Nanobody design against the integrase of Orientia tsutsugamushi

Target integrase sequence: MPVKVFKFTQSALNEIKVPTKEEKIIKCRDIIERNLLWIISYTGFRRFYLGINIGGIYYKIKIGDSPDLTVAKARKKREEA

Starting nanobody, numbered sequentially like the target: QVQLVESGGGLVQAGGSLRLSCAASGFTVNTGLMRWYRQAPGKEREWVAAIVPRSDTTYYADSVKGRFTISRDNAKNTVYLQMNSLKPEDTAVYYCNVVFYDDFWRSREYWGQGTQVTVSA

Backbone model:
């Protein structure tokens, strides 16, 4: 599945339709915070992650679910991490 | 290996225009997420514009929409930032940036040295 790369806004994420069971998931990357990732599954969960490298070790960190965690707050959680 | 060299900065009057260039080496500009950032004295570095890899799709910060245009010239392996209707608030060091995605979870980032843009009232 191709990764979608775009400027995250709440409206842009809301417009992404739930994928079919065949598609399974849609993967998105923010163009502003390169480590900020967002996934929507065919079961309907919408989730923000951070992909970060600390000391050569790569971490995949769930930081919250959309829409409760907004784009602005997700970018701020990147700063705290 | 990967190198980004910005040029085209300078002093310009408010309302004027400048075109910044970002010459790339060690990779093909079409393959990376090419971005412009800027940093004014005493402020955090802020994102300005981006052009999507292998696409003509562009994005802009709200503060520059309609005034700035990012573009890519694959033949010259160079990315441009056309800056029109410049304001004193645009005064900053402008940085070229590239992001590569190794996979969905992992990315690598490289920065240029920056070029100064000064907009006088």
């Amino acid at each position: 599945m191709p990764v979608k790369v775009f400027k995250f806004t709440q409206s842009a994420l809301n417009e992404i339709k739930v994928p079919t069971k065949e598609e399974k998931i849609i993967k998105c990357r923010d163009i502003i915070e390169r480590n900020l990732l967002w996934i929507i599954s065919y079961t309907g969960f919408r989730r923000f992650y951070l992909g970060i490298n600390i000391g050569g070790i790569y971490y995949k960190i769930k930081i919250g679910d959309s829409p409760d965690l907004t784009v602005a707050k997700a970018r701020k959680k990147r700063e705290e991490a | 290996q990967v190198q980004l060299v910005e040029s085209g900065g300078g002093l310009v009057q408010a309302g004027g225009s400048l075109r910044l260039s970002c010459a790339a080496s060690g990779f093909t500009v079409n393959t990376g997420l090419m971005r412009w950032y800027r940093q004014a004295p005493g402020k955090e570095r802020e994102w300005v514009a981006a052009i999507v890899p292998r696409s003509d799709t562009t994005y802009y910060a709200d503060s520059v929409k309609g005034r700035f245009t990012i573009s890519r010239d694959n033949a010259k392996n160079t990315v441009y930032l056309q800056m029109n209707s410049l304001k004193p608030e645009d005064t900053a060091v402008y940085y070229c940036n590239v992001v590569f995605y190794d996979d969905f979870w992992r990315s690598r980032e490289y920065w240029g040295q920056g070029t100064q843009v000064t907009v006088s009232a």

All structures and binding effects described here were computed, so however plausible they seem, none is a measurement.

1. The first mutant changed Arg35 to Ile in CDR1, and Arg106 to Phe and Ser107 to Glu in CDR3. It ranked worse than the starting design, which remained the working design. Arg35 had donated hydrogen bonds to the backbone of target Ile31 and Ile32, Arg106 had rested against target Tyr58, and Ser107 had hydrogen bonded to target Arg34. The mutant could not be placed reliably, but an isoleucine side chain cannot donate hydrogen bonds, which suggested one cost.

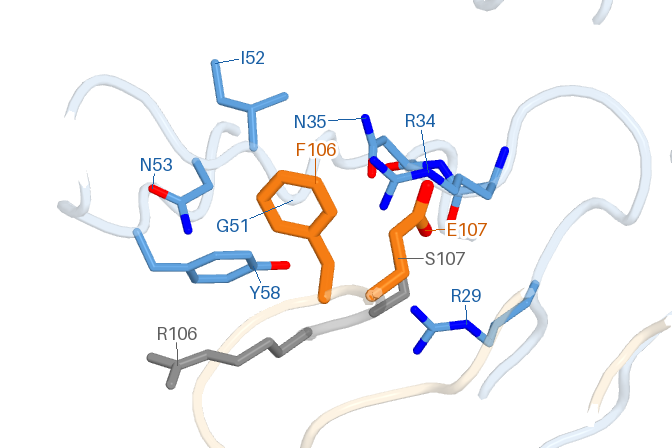
Ser107 to Glu and Arg106 to Phe, overlaid on the earlier pose near target Arg34 and Tyr58, with old side chains gray, new ones orange and target residues blue. Each close-up shows one of several predicted models, with close polar atoms joined by dashes; the text counts only contacts that most of the models share.

2. Phe104 to Trp and Arg106 to Lys, both in CDR3, were together predicted to boost binding. Phe104 had lain against target Val3, Lys27, Cys28, Arg29, Leu37 and Ile39. The larger tryptophan kept only the Lys27 contact and a backbone hydrogen bond to Arg29. Lys106 preserved the contact with target Tyr58, while new backbone hydrogen bonds joined Lys106 to target Arg29 and Ser107 to target Tyr58. Better anchoring of the loop may have outweighed the lost packing. This became the working design.

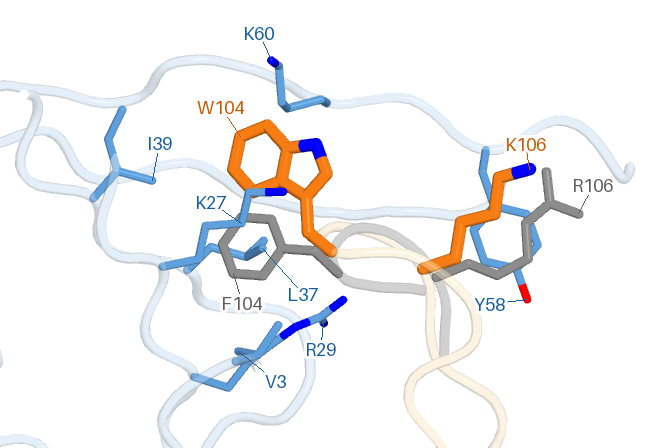
Phe104 to Trp and Arg106 to Lys, with target Lys27, Arg29, Leu37, Ile39 and Tyr58.

3. With Leu33 to Met in CDR1 and Arg108 to Thr in CDR3, predicted affinity was far lower. Leu33 had made hydrophobic contact with target Val5 and Ile31, whereas Arg108 only grazed target Arg34 and Tyr58. No dependable complex emerged. Replacing branched leucine with flexible methionine seemed the likelier cause, since position 33 was the more closely engaged.

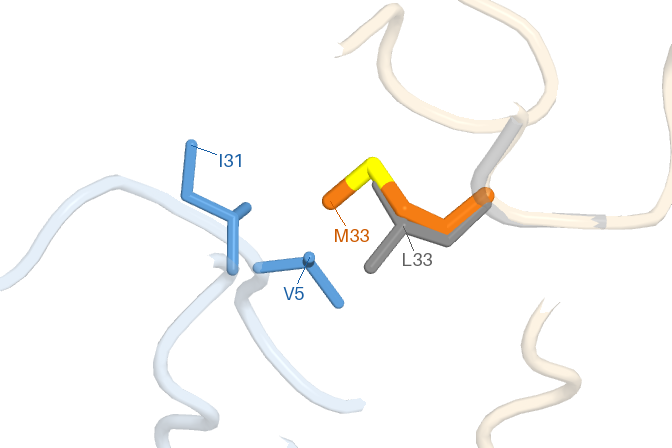
Leu33 to Met, overlaid on the earlier pose beside target Val5 and Ile31.

4. The CDR3 pair Tyr101 to Ala and Asp103 to Arg was predicted to be severely damaging. The tyrosine ring had covered target Val5 and Arg29, and the backbone of Asp103 had hydrogen bonded to that arginine. The mutant's position was uncertain. Alanine removed the ring and the new arginine put positive charge near a positive target residue, so either could have been responsible.

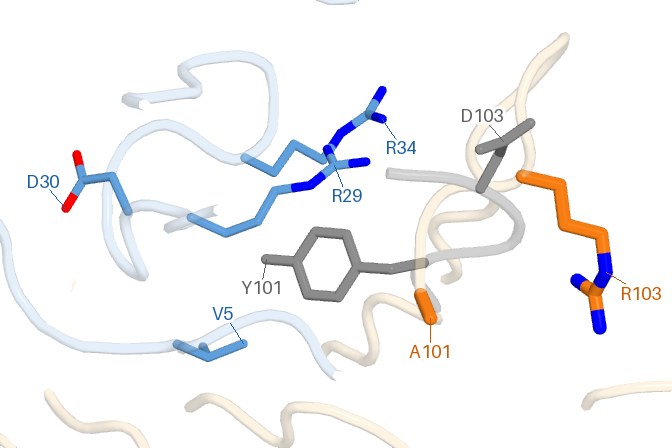
Tyr101 to Ala and Asp103 to Arg, overlaid on the earlier pose near target Val5, Arg29 and Arg34.

5. A mutant combining Asn30 to Ser and Leu33 to Met in CDR1 with Glu109 to Asp in CDR3 ranked far worse. Asn30 had no lasting target contact, Leu33 had met target Val5 and Ile31, and Glu109 had formed a salt bridge with target Arg34. Aspartate kept the charge on a shorter side chain, but without a trustworthy model the fate of that bridge was unknown.

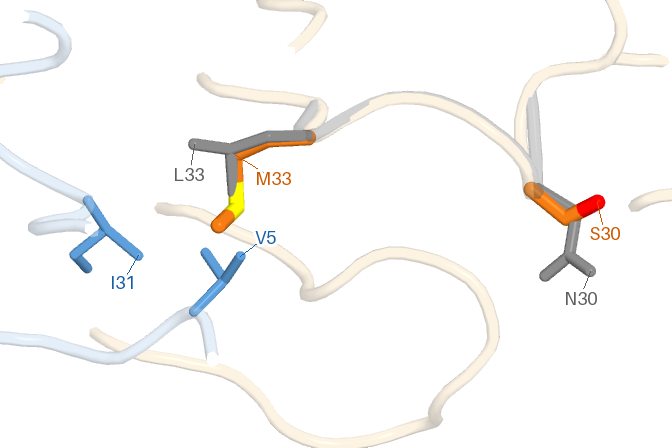
Leu33 to Met and Asn30 to Ser, overlaid on the earlier pose with target Val5 and Ile31.

6. Asn30 to Ser, Leu33 to Met and Arg108 to Thr were jointly predicted to diminish binding sharply, and gave no well-defined complex. Of the original residues, only Leu33 had pressed firmly against the target, at Val5 and Ile31. Methionine at this position was also common to mutants 3 and 5, which strengthened the suspicion against it.

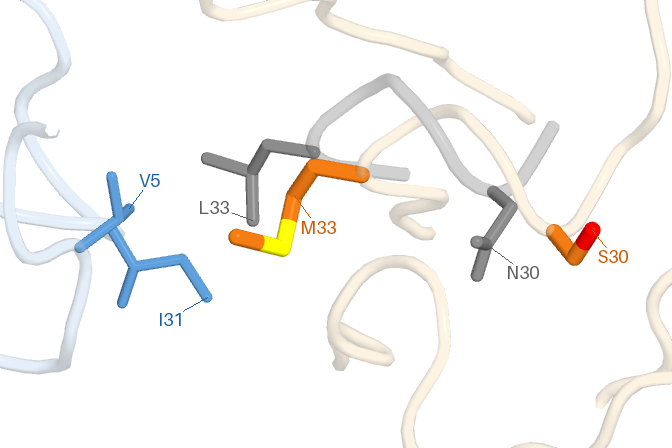
Leu33 to Met and Asn30 to Ser, with target Val5 and Ile31.

7. Asn30 to Ser and Arg108 to Thr, now with Asp102 to Glu in CDR3, were predicted to be advantageous. Ser30 stayed clear of the target, Thr108 brushed target Arg34 and Tyr58 as the arginine had, and the longer Glu102 just reached target Arg29. Elsewhere, Trp104 gained contact with target Tyr49 and Leu33 lost target Val5. These modest shifts did not clearly explain the gain, although removing positive charge near target arginines may have helped. All three mutations entered the working design.

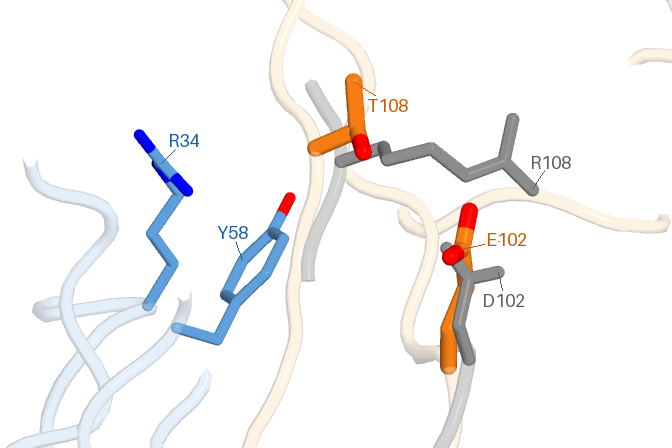
Arg108 to Thr and Asp102 to Glu, with target Arg34 and Tyr58.

8. Leu33 to Met with Glu109 to Asp gave a much lower predicted affinity. Met33 kept target Ile31 and also reached target Val5, and Asp109 retained the salt bridge to target Arg34. However, Tyr101 lost a hydrogen bond to the backbone of target Asp30, and framework Glu44 came close to the similarly charged target Glu79. These indirect changes may have contributed, as the contacts at the mutated sites did not explain the drop.

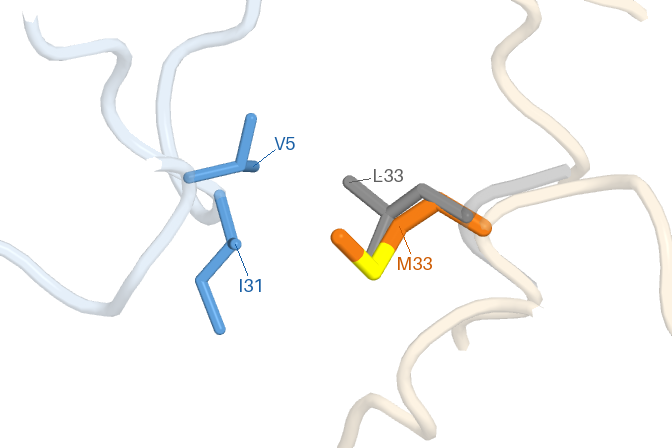
Leu33 to Met, beside target Val5 and Ile31.

9. In CDR2, Ala50 to Val and Tyr59 to Trp were predicted to be highly damaging. Ala50 had lightly touched target Ile31, and the binder's Tyr59 had fitted against target Phe6, Lys7 and Ile31. Both replacements added bulk around the same isoleucine. Crowding was therefore plausible, though the modelled arrangement was too uncertain to show it.

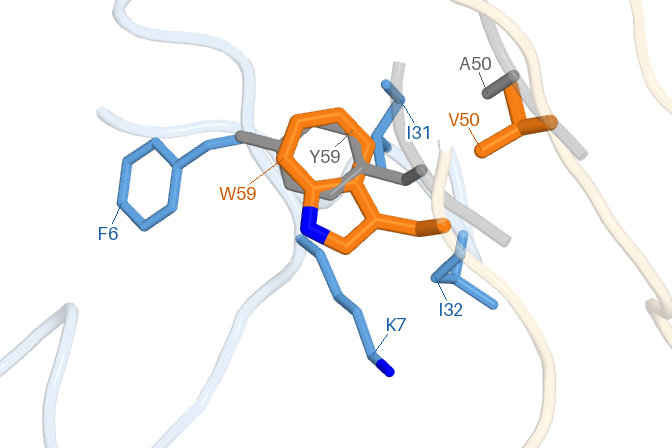
Tyr59 to Trp and Ala50 to Val, with target Phe6, Lys7, Ile31 and Ile32.

10. Three CDR3 mutations, Val99 to Ser, Tyr101 to Thr and Thr108 to Ser, left the mutant ranked far below the working design. Val99 had lain against target Arg34, and Tyr101 had contacted target Val5 and Arg29 while hydrogen bonding to the backbone of target Asp30. Thr108 was peripheral. No reliable placement was found, perhaps because small polar residues could not replace the nonpolar surface of valine and tyrosine.

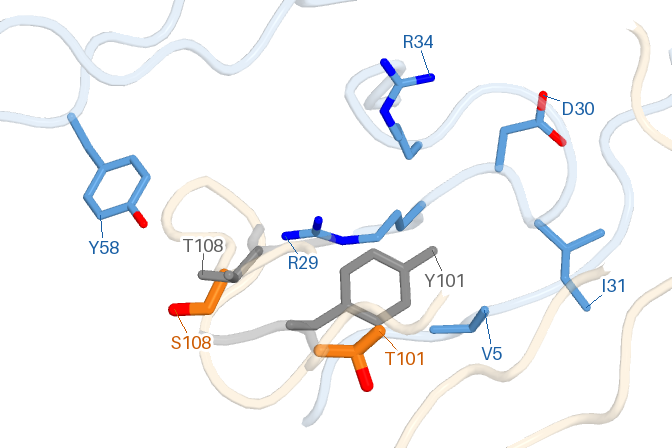
Tyr101 to Thr and Thr108 to Ser, with target Val5, Arg29, Asp30, Arg34 and Tyr58.

11. Predicted affinity fell steeply with Tyr101 to His and Trp105 to His in CDR3. Tyr101 had spanned target Val5, Arg29 and Asp30, while Trp105 had leaned on target Lys60 and made a backbone hydrogen bond to target Arg29. The new contacts could not be established. Histidine is aromatic but smaller and more polar, so ring size may have mattered at one or both sites.

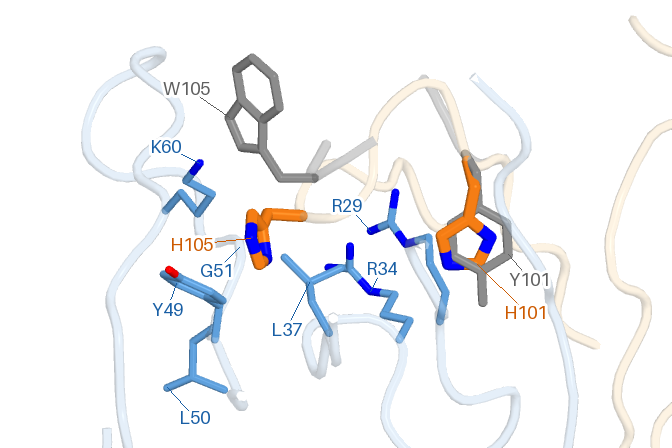
Tyr101 to His and Trp105 to His, overlaid on the earlier pose near target Arg29, Arg34, Leu37 and Lys60.

12. Tyr59 to Glu in CDR2 and Ser107 to Lys in CDR3 were predicted to diminish binding greatly, leaving no credible docked structure. Glutamate might have paired with target Lys7, but it removed the ring that had also met target Phe6 and Ile31. Lysine brought a long, positive side chain to a site where serine had hydrogen bonded to target Arg34. Both were plausible liabilities.

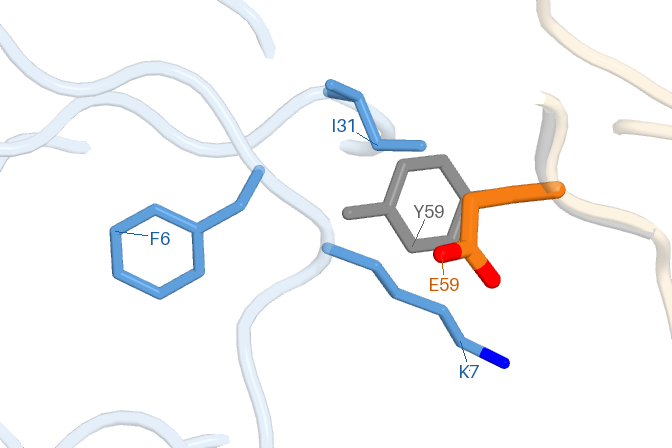
Tyr59 to Glu, overlaid on the earlier pose with target Phe6, Lys7 and Ile31.

13. The mutant with Leu33 to Val in CDR1 and Ser107 to Ala in CDR3 ranked much worse. Val33 still touched target Ile31, and Ala50 now joined it there. Ala107 kept the backbone hydrogen bond to target Tyr58 but lost both the side-chain and backbone bonding to target Arg34. This suggested that the serine hydroxyl helped hold the loop against that arginine, although the shorter residue at 33 may have shared the blame.

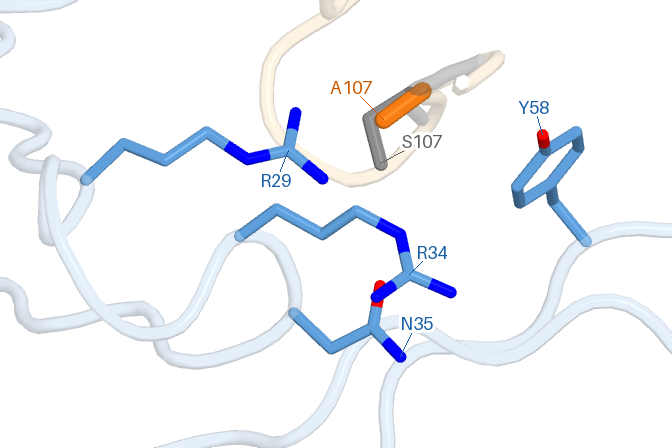
Ser107 to Ala, with target Arg29, Arg34, Asn35 and Tyr58.

14. Tyr101 to Leu and Ser107 to Asp, both in CDR3, were predicted to be strongly damaging, and the binding geometry was unresolved. Leucine lacked the flat ring and hydroxyl that tyrosine had offered target Val5, Arg29 and Asp30. Aspartate could in principle attract target Arg34, serine's hydrogen-bond partner. As in mutant 1, however, an acid at 107 was not enough to rescue the combination.

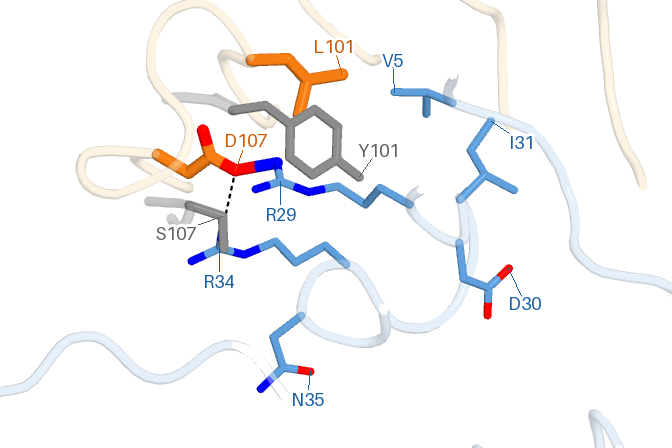
Tyr101 to Leu and Ser107 to Asp, with target Val5, Arg29, Asp30 and Arg34.

15. Predicted affinity was far lower after Trp104 to Phe and Lys106 to Leu in CDR3. Tryptophan had by now been contacting target Lys27, Leu37, Ile39, Tyr49 and Lys60. Phenylalanine gave up the last two and regained target Val3, Cys28 and Arg29. Leu106 still met target Tyr58, but the backbone hydrogen bonds from 106 to target Arg29 and from 107 to target Tyr58 disappeared. These were the bonds gained in mutant 2, supporting the inference that loop anchoring mattered.

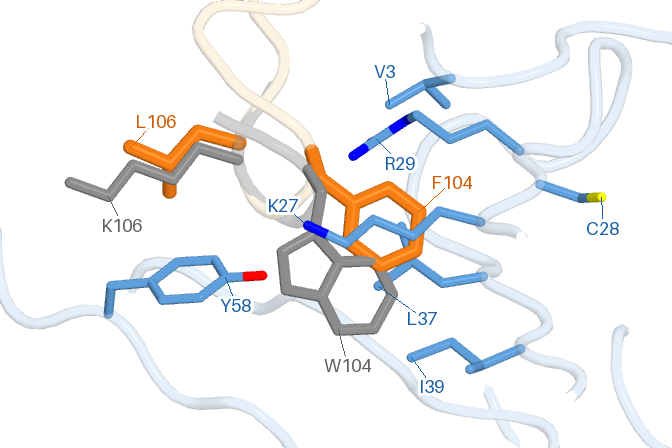
Trp104 to Phe and Lys106 to Leu, with target Val3, Lys27, Arg29, Leu37, Ile39 and Tyr58.

16. Leu33 to Ile in CDR1, paired with Tyr59 to Leu in CDR2, ranked far worse. Both original residues had contacted target Ile31, with the tyrosine extending to target Phe6 and Lys7. The mutant found no convincing fit even though both replacements were hydrophobic. Shape probably mattered here, since isoleucine branches closer to the backbone and leucine lacks an aromatic face.

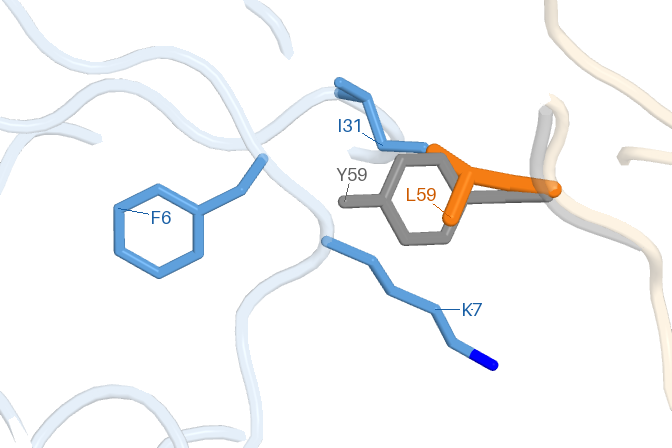
Tyr59 to Leu, overlaid on the earlier pose with target Phe6, Lys7 and Ile31.

17. Phe100 to Leu and Glu109 to Asp in CDR3 were predicted to boost binding greatly. Neither residue at 100 made steady target contact, and Asp109 kept the salt bridge to target Arg34. Around them, Tyr101 moved its hydrogen bond from the backbone of target Asp30 to that of target Arg34, Val52 of CDR2 took over its contact with target Val5, and Asp103 regained a backbone hydrogen bond to target Arg29. The loop may have settled more favorably, though neither mutation could be credited alone. Aspartate's presence here pointed further toward Met33 as the problem in mutants 5 and 8. This became the working design.

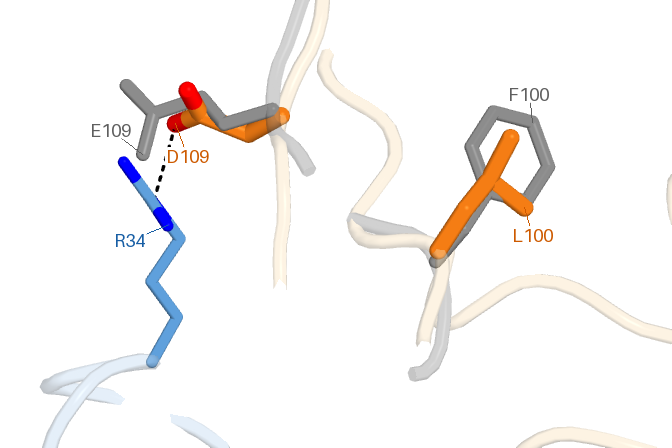
Glu109 to Asp and Phe100 to Leu, with target Arg34.

18. Leu33 to Gly in CDR1 and Thr108 to Ser in CDR3 were predicted to be very damaging. Ser108 preserved a hydrogen bond that threonine had been making to target Tyr58, but glycine scarcely reached target Ile31. The binder's Arg35, Ala50 and Val52 closed in on that isoleucine, while Tyr101 lost its bond to the backbone of target Arg34. The neighbors apparently could not make up for the missing leucine.

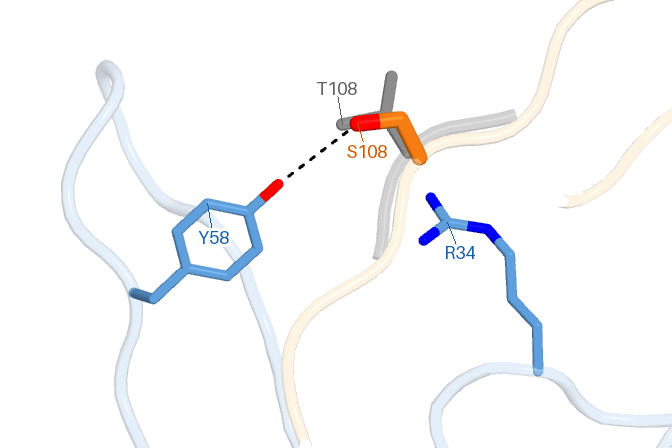
Thr108 to Ser, with target Arg34 and Tyr58.

19. With Val99 to Glu, Ser107 to Met and Asp109 to Ser in CDR3, predicted affinity was much lower. All three original residues had engaged target Arg34, through nonpolar contact, hydrogen bonding and a salt bridge, respectively. No secure binding mode was obtained. Moving the negative charge to 99 evidently did not compensate for disturbing this arrangement.

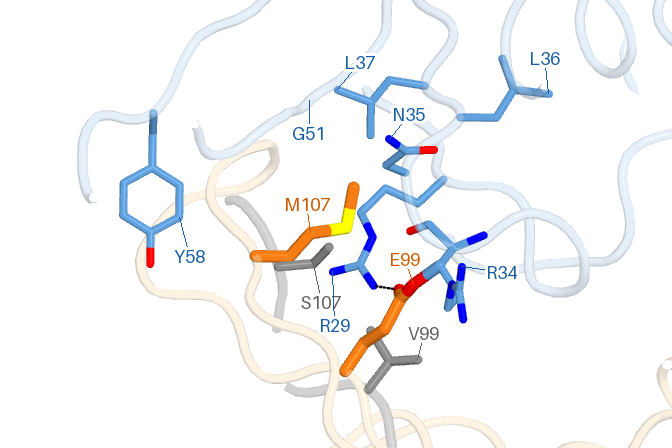
Ser107 to Met and Val99 to Glu, with target Arg29, Arg34, Asn35 and Tyr58.

The best design overall was mutant 17, which ranked far better than the start and had a confidently predicted interface. It carried Asn30 to Ser, Phe100 to Leu, Asp102 to Glu, Phe104 to Trp, Arg106 to Lys, Arg108 to Thr and Glu109 to Asp.

Final sequence: QVQLVESGGGLVQAGGSLRLSCAASGFTVSTGLMRWYRQAPGKEREWVAAIVPRSDTTYYADSVKGRFTISRDNAKNTVYLQMNSLKPEDTAVYYCNVVLYEDWWKSTDYWGQGTQVTVSA

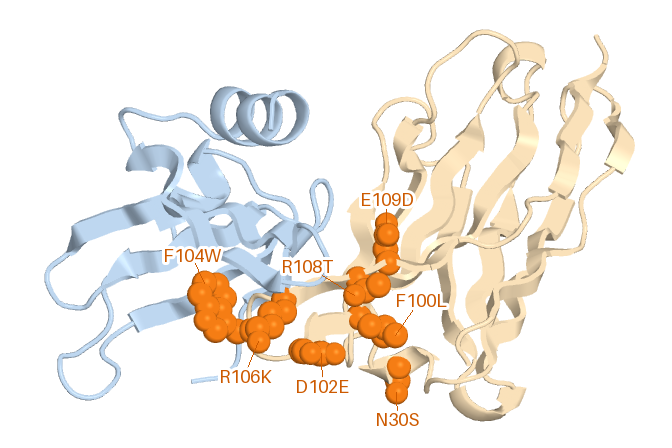
The final complex, with the target pale blue, the binder pale orange and side chains that differ from the start as orange spheres.

Because mutations always came in groups, the preferences at individual positions remained inferences. Around target Ile31 and Ile32, the predictions favored Leu33 for hydrophobic fit, Arg35 for hydrogen bonds to the backbone, and an aromatic Tyr59 reaching target Phe6 and Lys7. Framework Trp47 also contributed contacts but was never varied. Around target Arg34, they favored a nonpolar Val99, a large, hydrogen-bonding Tyr101, a small hydroxyl-bearing Ser107 and an acid at 109, with aspartate in the best design.

Along the target's strands, the predictions favored large aromatics at 104 and 105 against Leu37 and Lys60, with Lys106 and Thr108 beside target Tyr58. They also favored backbone hydrogen bonds from CDR3 to target Arg29 and Tyr58. They disfavored every combination that replaced Leu33, Tyr59, Val99, Tyr101 or Ser107 of the binder, even conservatively. The predicted gains came from combinations that left those residues intact and adjusted the CDR3 positions around them.